# Side-chain changes in a minibinder against a DUF2171 protein

The target is a DUF2171 domain-containing protein from Hyphomicrobiales, and the sequence used may represent a single domain. Its site combines a loop, neighbouring strands and a region near the C-terminus. Every structure and binding effect described here comes from computation, not experiment.

Target sequence: MTMTLRNLHLPISHRMLVLDARGNRVGRVDGLAEGNEIRLTRDDSPDGVHHYIPLDWVAEIGRSVHLNKCCTEIYRDRA

Starting minibinder, 90 residues: MPSEADVRRIRRLMSEAIAEIRREGKDPFDAAINVRNFETLKRDLREAPIEDAIDAAHASVRIQAARNPGSPIFSRLFAEVREAHRKVLA

Modelled complex:
Amino acid sequence: MTMTLRNLHLPISHRMLVLDARGNRVGRVDGLAEGNEIRLTRDDSPDGVHHYIPLDWVAEIGRSVHLNKCCTEIYRDRA
Amino acid sequence: MPSEADVRRIRRLMSEAIAEIRREGKDPFDAAINVRNFETLKRDLREAPIEDAIDAAHASVRIQAARNPGSPIFSRLFAEVREAHRKVLA
């Protein structure tokens, strides 16, 4: 199952793992959001709310989504 | 499916990786995040569905071993996790 954004087929599926640039687990995909963001499941949220990752941060998509940013940037910027 | 012995070896190697991260970490904040990552992987290997836990461990360790090519601990951890992942996919 893939998700479509702005006429692009992205090979991003529900519950795909999202990893930061160093291989640290960021979370799992809940869906794609308006504004070209990935919404993460609350299961991995330290504060119980959905966190969002800009698609611009995606470096590669394989079996998992690989970001070009580290968790420190992600958590500081999206807190 | 990976055996209980496989999982125990992987979890032990993850504990060794945590110790290495703490010893070798230049930035305490980055080290803490990386330690938390491995603690989550270790917990899930015991508490989550094994297929999901091994898949996450494989994805994480593949990147981390590549970033630590001179580490015998990360190299052995990747070898064990890769083999466990192969068993999950079989």
């Amino acid at each position: 199952m893939t998700m479509t954004l702005r006429n692009l087929h992205l090979p991003i599926s529900h519950r795909m793992l999202v990893l930061d640039a160093r291989g640290n687990r960021v979370g799992r995909v809940d869906g794609l959001a308006e504004g070209n963001e990935i919404r993460l499941t609350r299961d991995d949220s330290p504060d119980g709310v959905h966190h969002y990752i800009p698609l611009d941060w995606v470096a590669e998509i394989g079996r998992s989504v690989h970001l070009n940013k580290c968790c420190t940037e992600i958590y500081r910027d999206r807190a | 499916m990976p055996s209980e012995a496989d999982v125990r070896r992987i979890r032990r190697l993850m504990s060794e990786a945590i110790a290495e991260i703490r010893r070798e970490g230049k930035d305490p904040f980055d080290a803490a995040i990386n330690v938390r990552n491995f603690e989550t992987l270790k917990r899930d290997l015991r508490e989550a569905p094994i297929e999901d836990a091994i898949d996450a461990a494989h994805a994480s360790v593949r990147i981390q071993a590549a970033r630590n090519p001179g580490s015998p601990i990360f190299s052995r951890l990747f070898a064990e996790v890769r083999e466990a992942h192969r068993k999950v996919l079989a």

At the start, binder helix 2 lies against target R22, N24, R25, C71 and T72, while helix 3 meets target L17, L19, R22, G23, R63 and H66. Each candidate is compared with its parent, the best design up to that point.

## Helix 2 beside the target loop

The N34A candidate appears to have higher predicted affinity than the starting design and becomes the parent. Asparagine and alanine at this helix 2 position both only graze target N24, and binder Q64 stops packing on target G23. These contacts do not explain the gain, although alanine's preference for helices may contribute.

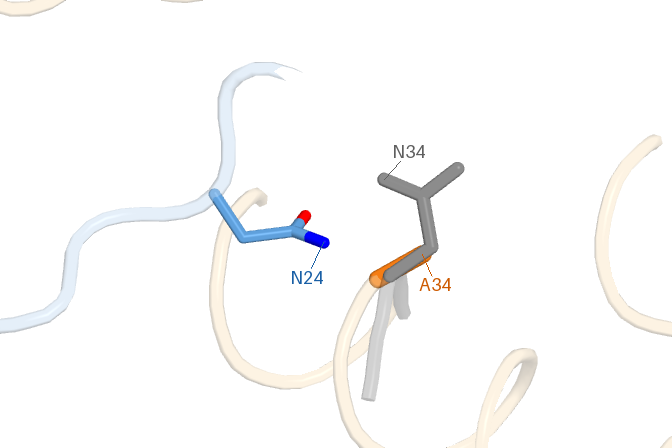
N34A near target N24, with the old side chain in gray, the new one in orange and target residues in blue. Here and below, any dashes link polar atoms that lie close in one sampled model; some don't hold up in repeat predictions, and the text doesn't count them.

D30F is a predicted setback and is dropped. The aspartate forms a salt bridge with target R22, whereas phenylalanine packs against target R22, C70 and T72. The bulky ring's contacts apparently do not make up for the lost charge pair.

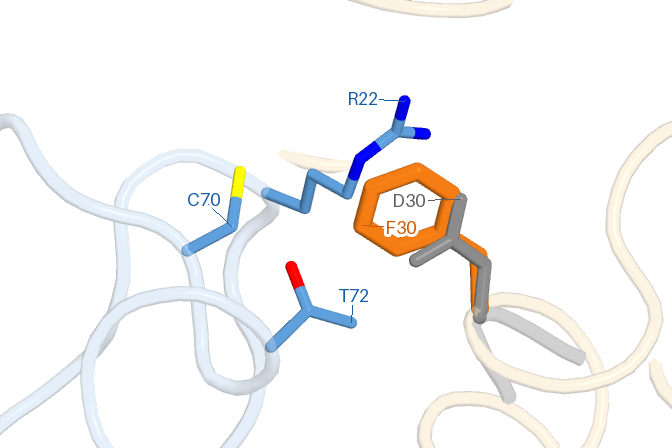
D30F with target R22, C70 and T72.

R36P is classed as strongly affinity-reducing in the model and is discarded. The arginine only brushes target Y75, yet the candidate has no reliable bound arrangement. Proline lacks a backbone amide hydrogen and probably distorts helix 2.

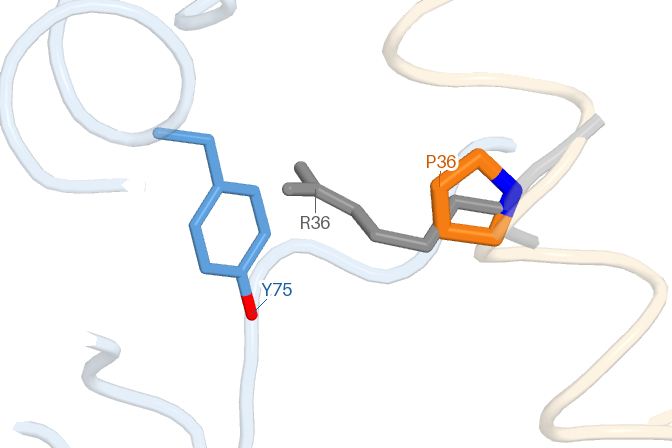
R36P near target Y75.

When introduced into the parent, N37E is predicted to impair binding severely, and it is not kept. The asparagine packs on target N24 and hydrogen-bonds to the backbone of target R25. With glutamate, the complex cannot be modelled with confidence. Its longer, charged side chain cannot donate a hydrogen bond and plausibly fits this backbone contact poorly.

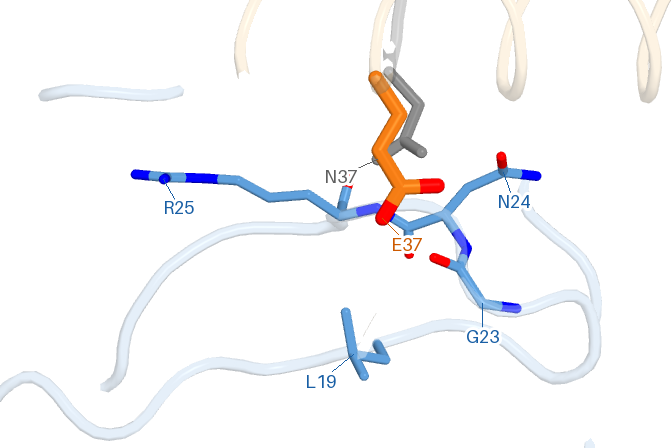
N37E, overlaid on the parent's pose, with target L19, G23, N24 and R25.

## Helix 3 and the interface margins

Per the model, Q64H probably boosts affinity, and it joins N34A in the parent. Glutamine at this helix 3 position hydrogen-bonds to the backbone of target G23. Histidine instead packs on that glycine and hydrogen-bonds to target N24 and the backbone of target R22. A flat ring able to donate and accept hydrogen bonds seems well suited to a loop whose glycine leaves the backbone exposed.

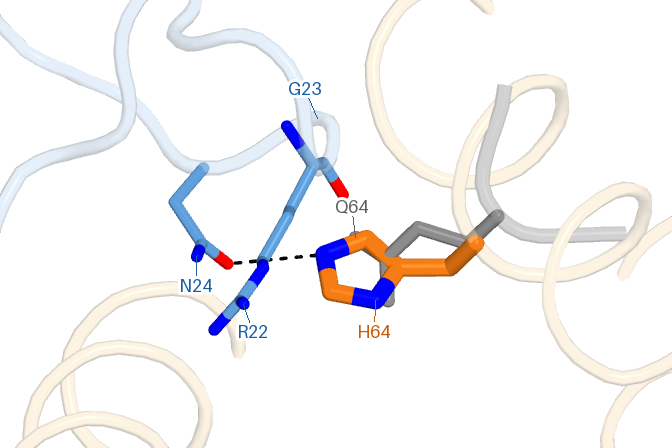
Q64H with target R22, G23 and N24.

D30K/D55E/R62W has far lower predicted affinity than the parent and is set aside. In the parent, binder D30 and D55 form salt bridges with target R22 and R63, respectively, and binder R62 skims target H66. No dependable pose emerges for the candidate. Placing lysine beside target R22 could be repulsive, but the three effects cannot be separated.

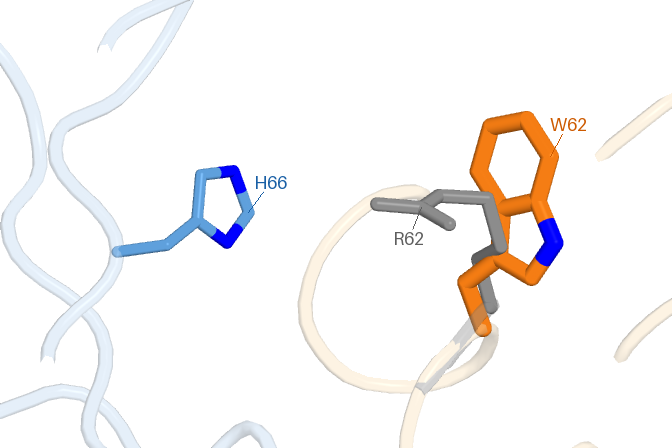
R62W, overlaid on the parent's pose, near target H66.

A19R amounts to a neutral change in the prediction, so the parent stands. Neither side chain at this helix 1 position makes a stable contact with the target.

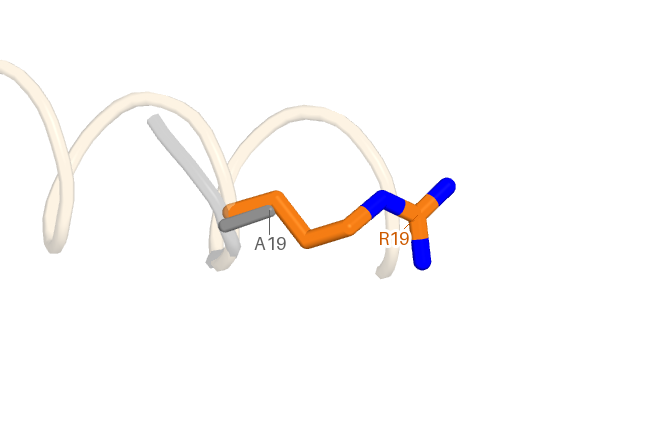
A19R, with no target residue close enough to draw.

R36I falls in the predicted affinity-reducing class and is not retained. The arginine lightly touches target P46 and Y75, while isoleucine has no lasting contact. Isoleucine and proline both lack arginine's reach and favor helices less, so either property may matter here, with proline the more disruptive.

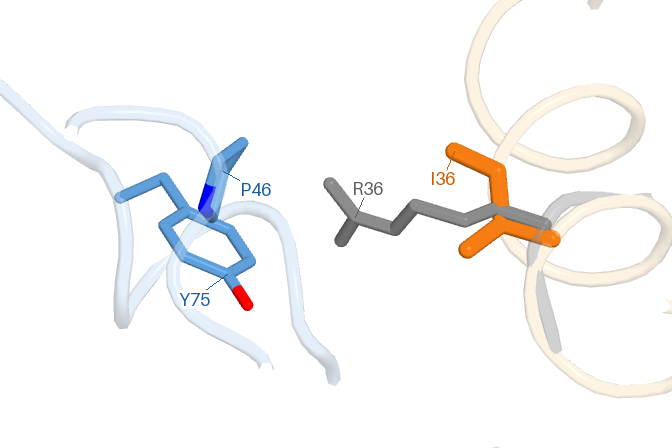
R36I with target P46 and Y75.

## The patch around target C71

Introducing D30V/I33K/D52E improves predicted binding, and all three mutations pass into the parent. V30 exchanges the salt bridge with target R22 for packing on that residue and target C71. K33 keeps isoleucine's contacts with target C71 and Y75, presumably through its aliphatic stem, but loses target N24. On helix 3, E52 just reaches target R28, where aspartate had no steady contact.

Binder F29 also gains packing on target C71, R78 and A79. Closer seating of helix 2 may explain the improvement, though no single mutation can be credited. The salt bridge at binder position 30 is evidently dispensable in this combination.

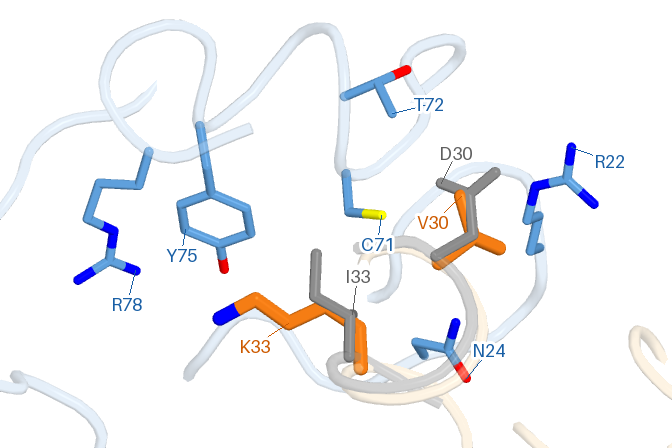
I33K and D30V with target R22, N24, C71, T72, Y75 and R78.

According to the model, F29L/A34E/E52D lowers affinity sharply, and the parent is retained. F29 packs across target C71, T72, Y75, R78 and A79, whereas leucine only grazes T72. Binder V30 also loses target C71. E34 replaces a faint contact with target N24 by a salt bridge to target R22, and D52 stays marginally in touch with target R28. The lost aromatic packing is the likeliest cause, though it is not isolated.

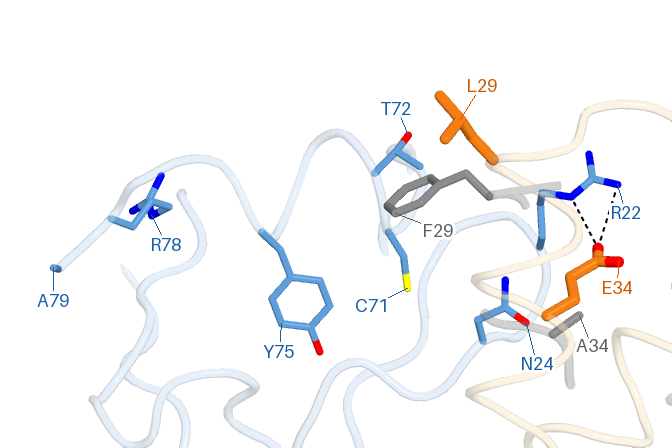
F29L and A34E with target R22, N24, C71, T72, Y75, R78 and A79.

A34T seemingly leaves predicted affinity about the same, so alanine stays. Threonine turns a marginal contact with target N24 into packing and a hydrogen bond, but binder F29 loses target R78. The gain and loss may offset each other.

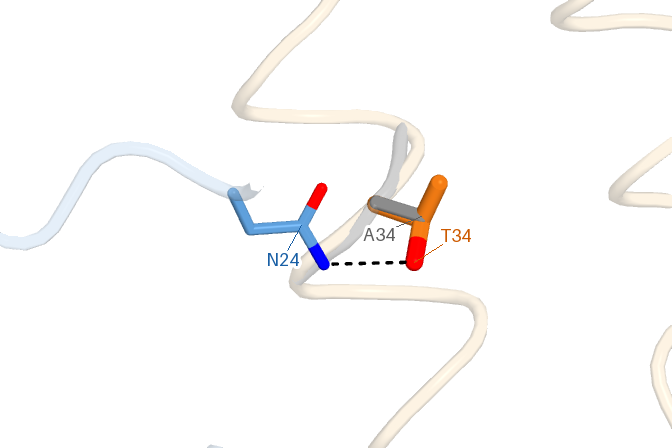
A34T with target N24.

K33M/A34V/R67I is a large computed setback and is dropped. M33 keeps the packing on target C71 and Y75, and V34, like alanine, scarcely meets target N24. On helix 3, I67 still packs on target R22 while removing a close pairing of positive charges. Binder E52 gains a salt bridge with target R15, and binder A56 packs on target L17. However, binder F29 loses target C71, Y75 and R78, which suggests that this patch outweighs the gains elsewhere.

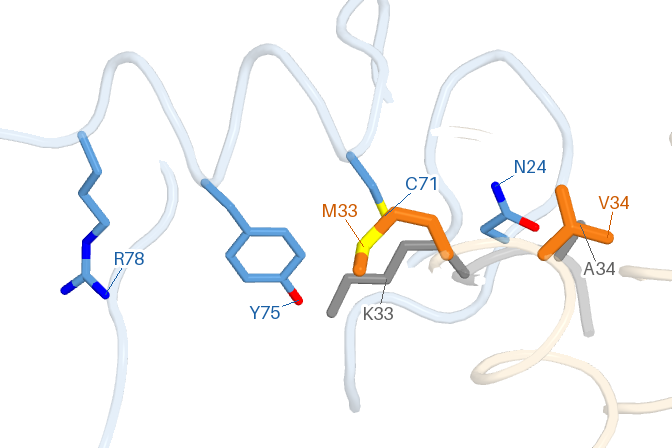
K33M and A34V with target N24, C71, Y75 and R78.

## Contacts along both binding helices

R62K is classed as affinity-neutral in the model and is not adopted. Lysine keeps the positive charge at this helix 3 position and gives up only a faint contact with target H66, which apparently contributes little.

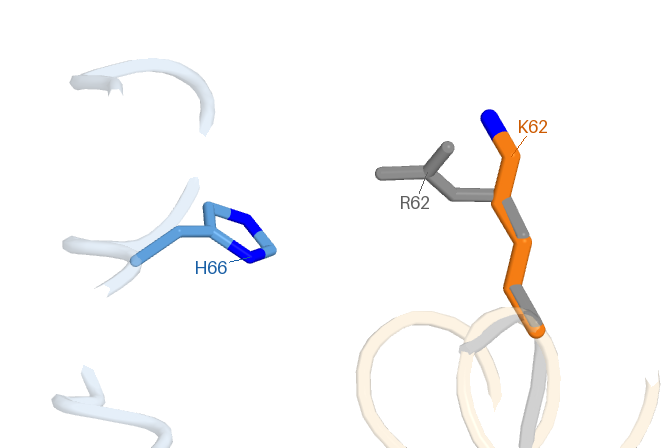
R62K near target H66.

Placed in the parent, N37K/T40V/A56V is expected to impair binding greatly, and it is discarded. The candidate has no trustworthy pose. In the parent, binder T40 only skims target R25, and binder A56 skims target L17 and R28. Binder N37 packs on target N24 and bonds to the R25 backbone, so its replacement is the main suspect. That agrees with N37E, although the valines may contribute.

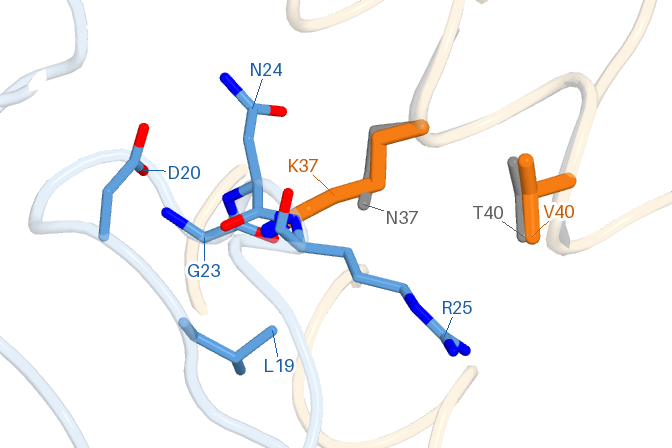
N37K and T40V, overlaid on the parent's pose, with target L19, D20, G23, N24 and R25.

F29W/V30W/D55Y probably lowers affinity by a wide margin, per the model, and the parent is unchanged. Of the patch that phenylalanine covers, W29 retains only target T72, while W30 keeps target R22 but loses target C71. Y55 trades the salt bridge with target R63 for packing on target R63 and S64, plus hydrogen bonds to the latter's side chain and backbone. Adjacent tryptophans may be too bulky for the patch, but the lost salt bridge could also matter.

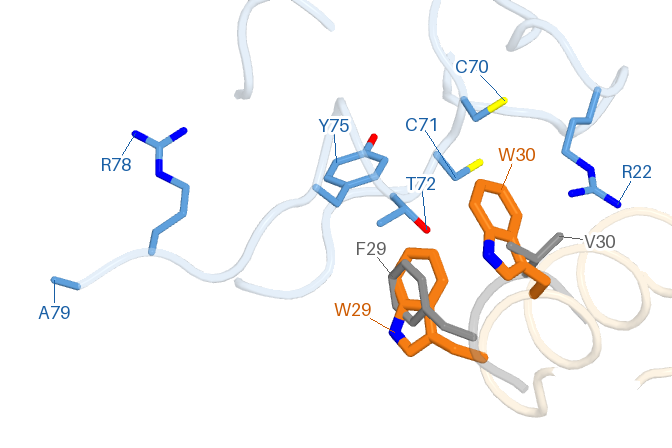
F29W and V30W with target R22, C70, C71, T72, Y75, R78 and A79.

K33M/S60V/S75A shows much lower computed affinity than the parent and is not kept. Its placement on the target is uncertain. In the parent, K33 packs on target C71 and Y75, while binder S75, on helix 4, has no stable contact. S60, on helix 3, hydrogen-bonds to the backbone of target G23, which valine's side chain cannot do. That loss is a plausible cause, but K33M occurs in both this and an earlier large setback and cannot be excluded.

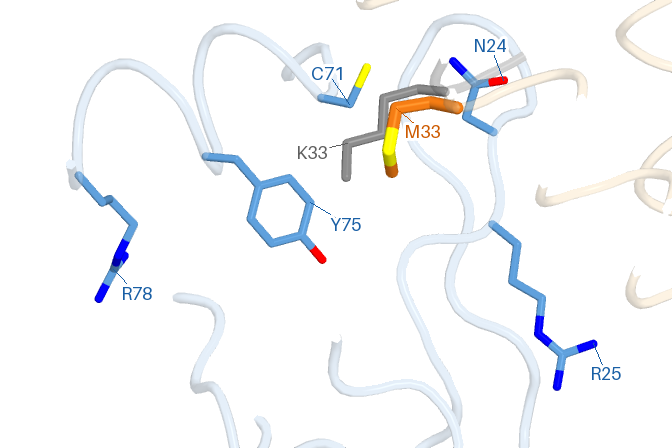
K33M with target N24, R25, C71, Y75 and R78.

## The interface as a whole

The best design carries D30V/I33K/N34A/D52E/Q64H. Its predicted binding is far better than that of the starting design, and its interface is modelled with confidence.

Final sequence: MPSEADVRRIRRLMSEAIAEIRREGKDPFVAAKAVRNFETLKRDLREAPIEEAIDAAHASVRIHAARNPGSPIFSRLFAEVREAHRKVLA

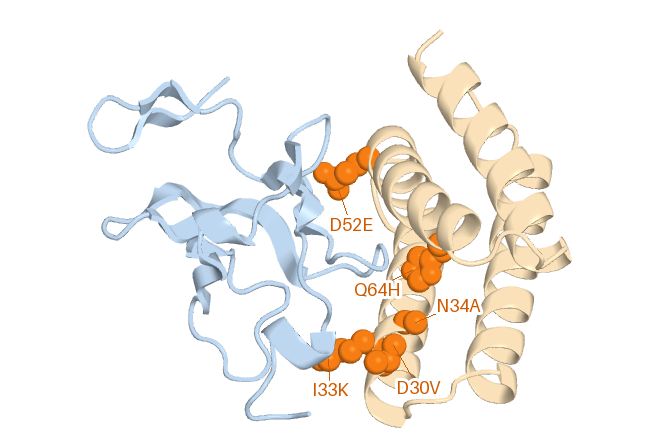
The final complex, with the target in pale blue, the binder in pale orange and side chains that differ from the start as orange spheres.

The predictions favor a binder that covers two parts of this target. The patch formed by target C71, T72, Y75, R78 and A79 suits phenylalanine at binder position 29, supported by a compact valine at 30 and a lysine stem at 33, two residues selected together with E52. The target R22–R25 loop suits polar side chains that reach its backbone: binder N37, S60 and H64. Binder I63 and R67 pack on the same loop, and binder D44 and D55 pair with target R25 and R63, although none of these four is tested alone.

The predictions also favor alanine or threonine at binder position 34 and arginine at 36. They disfavor proline within helix 2, large aromatics at 30, charged replacements for N37 and combinations that pull F29 off its patch, even when new salt bridges or hydrogen bonds form elsewhere.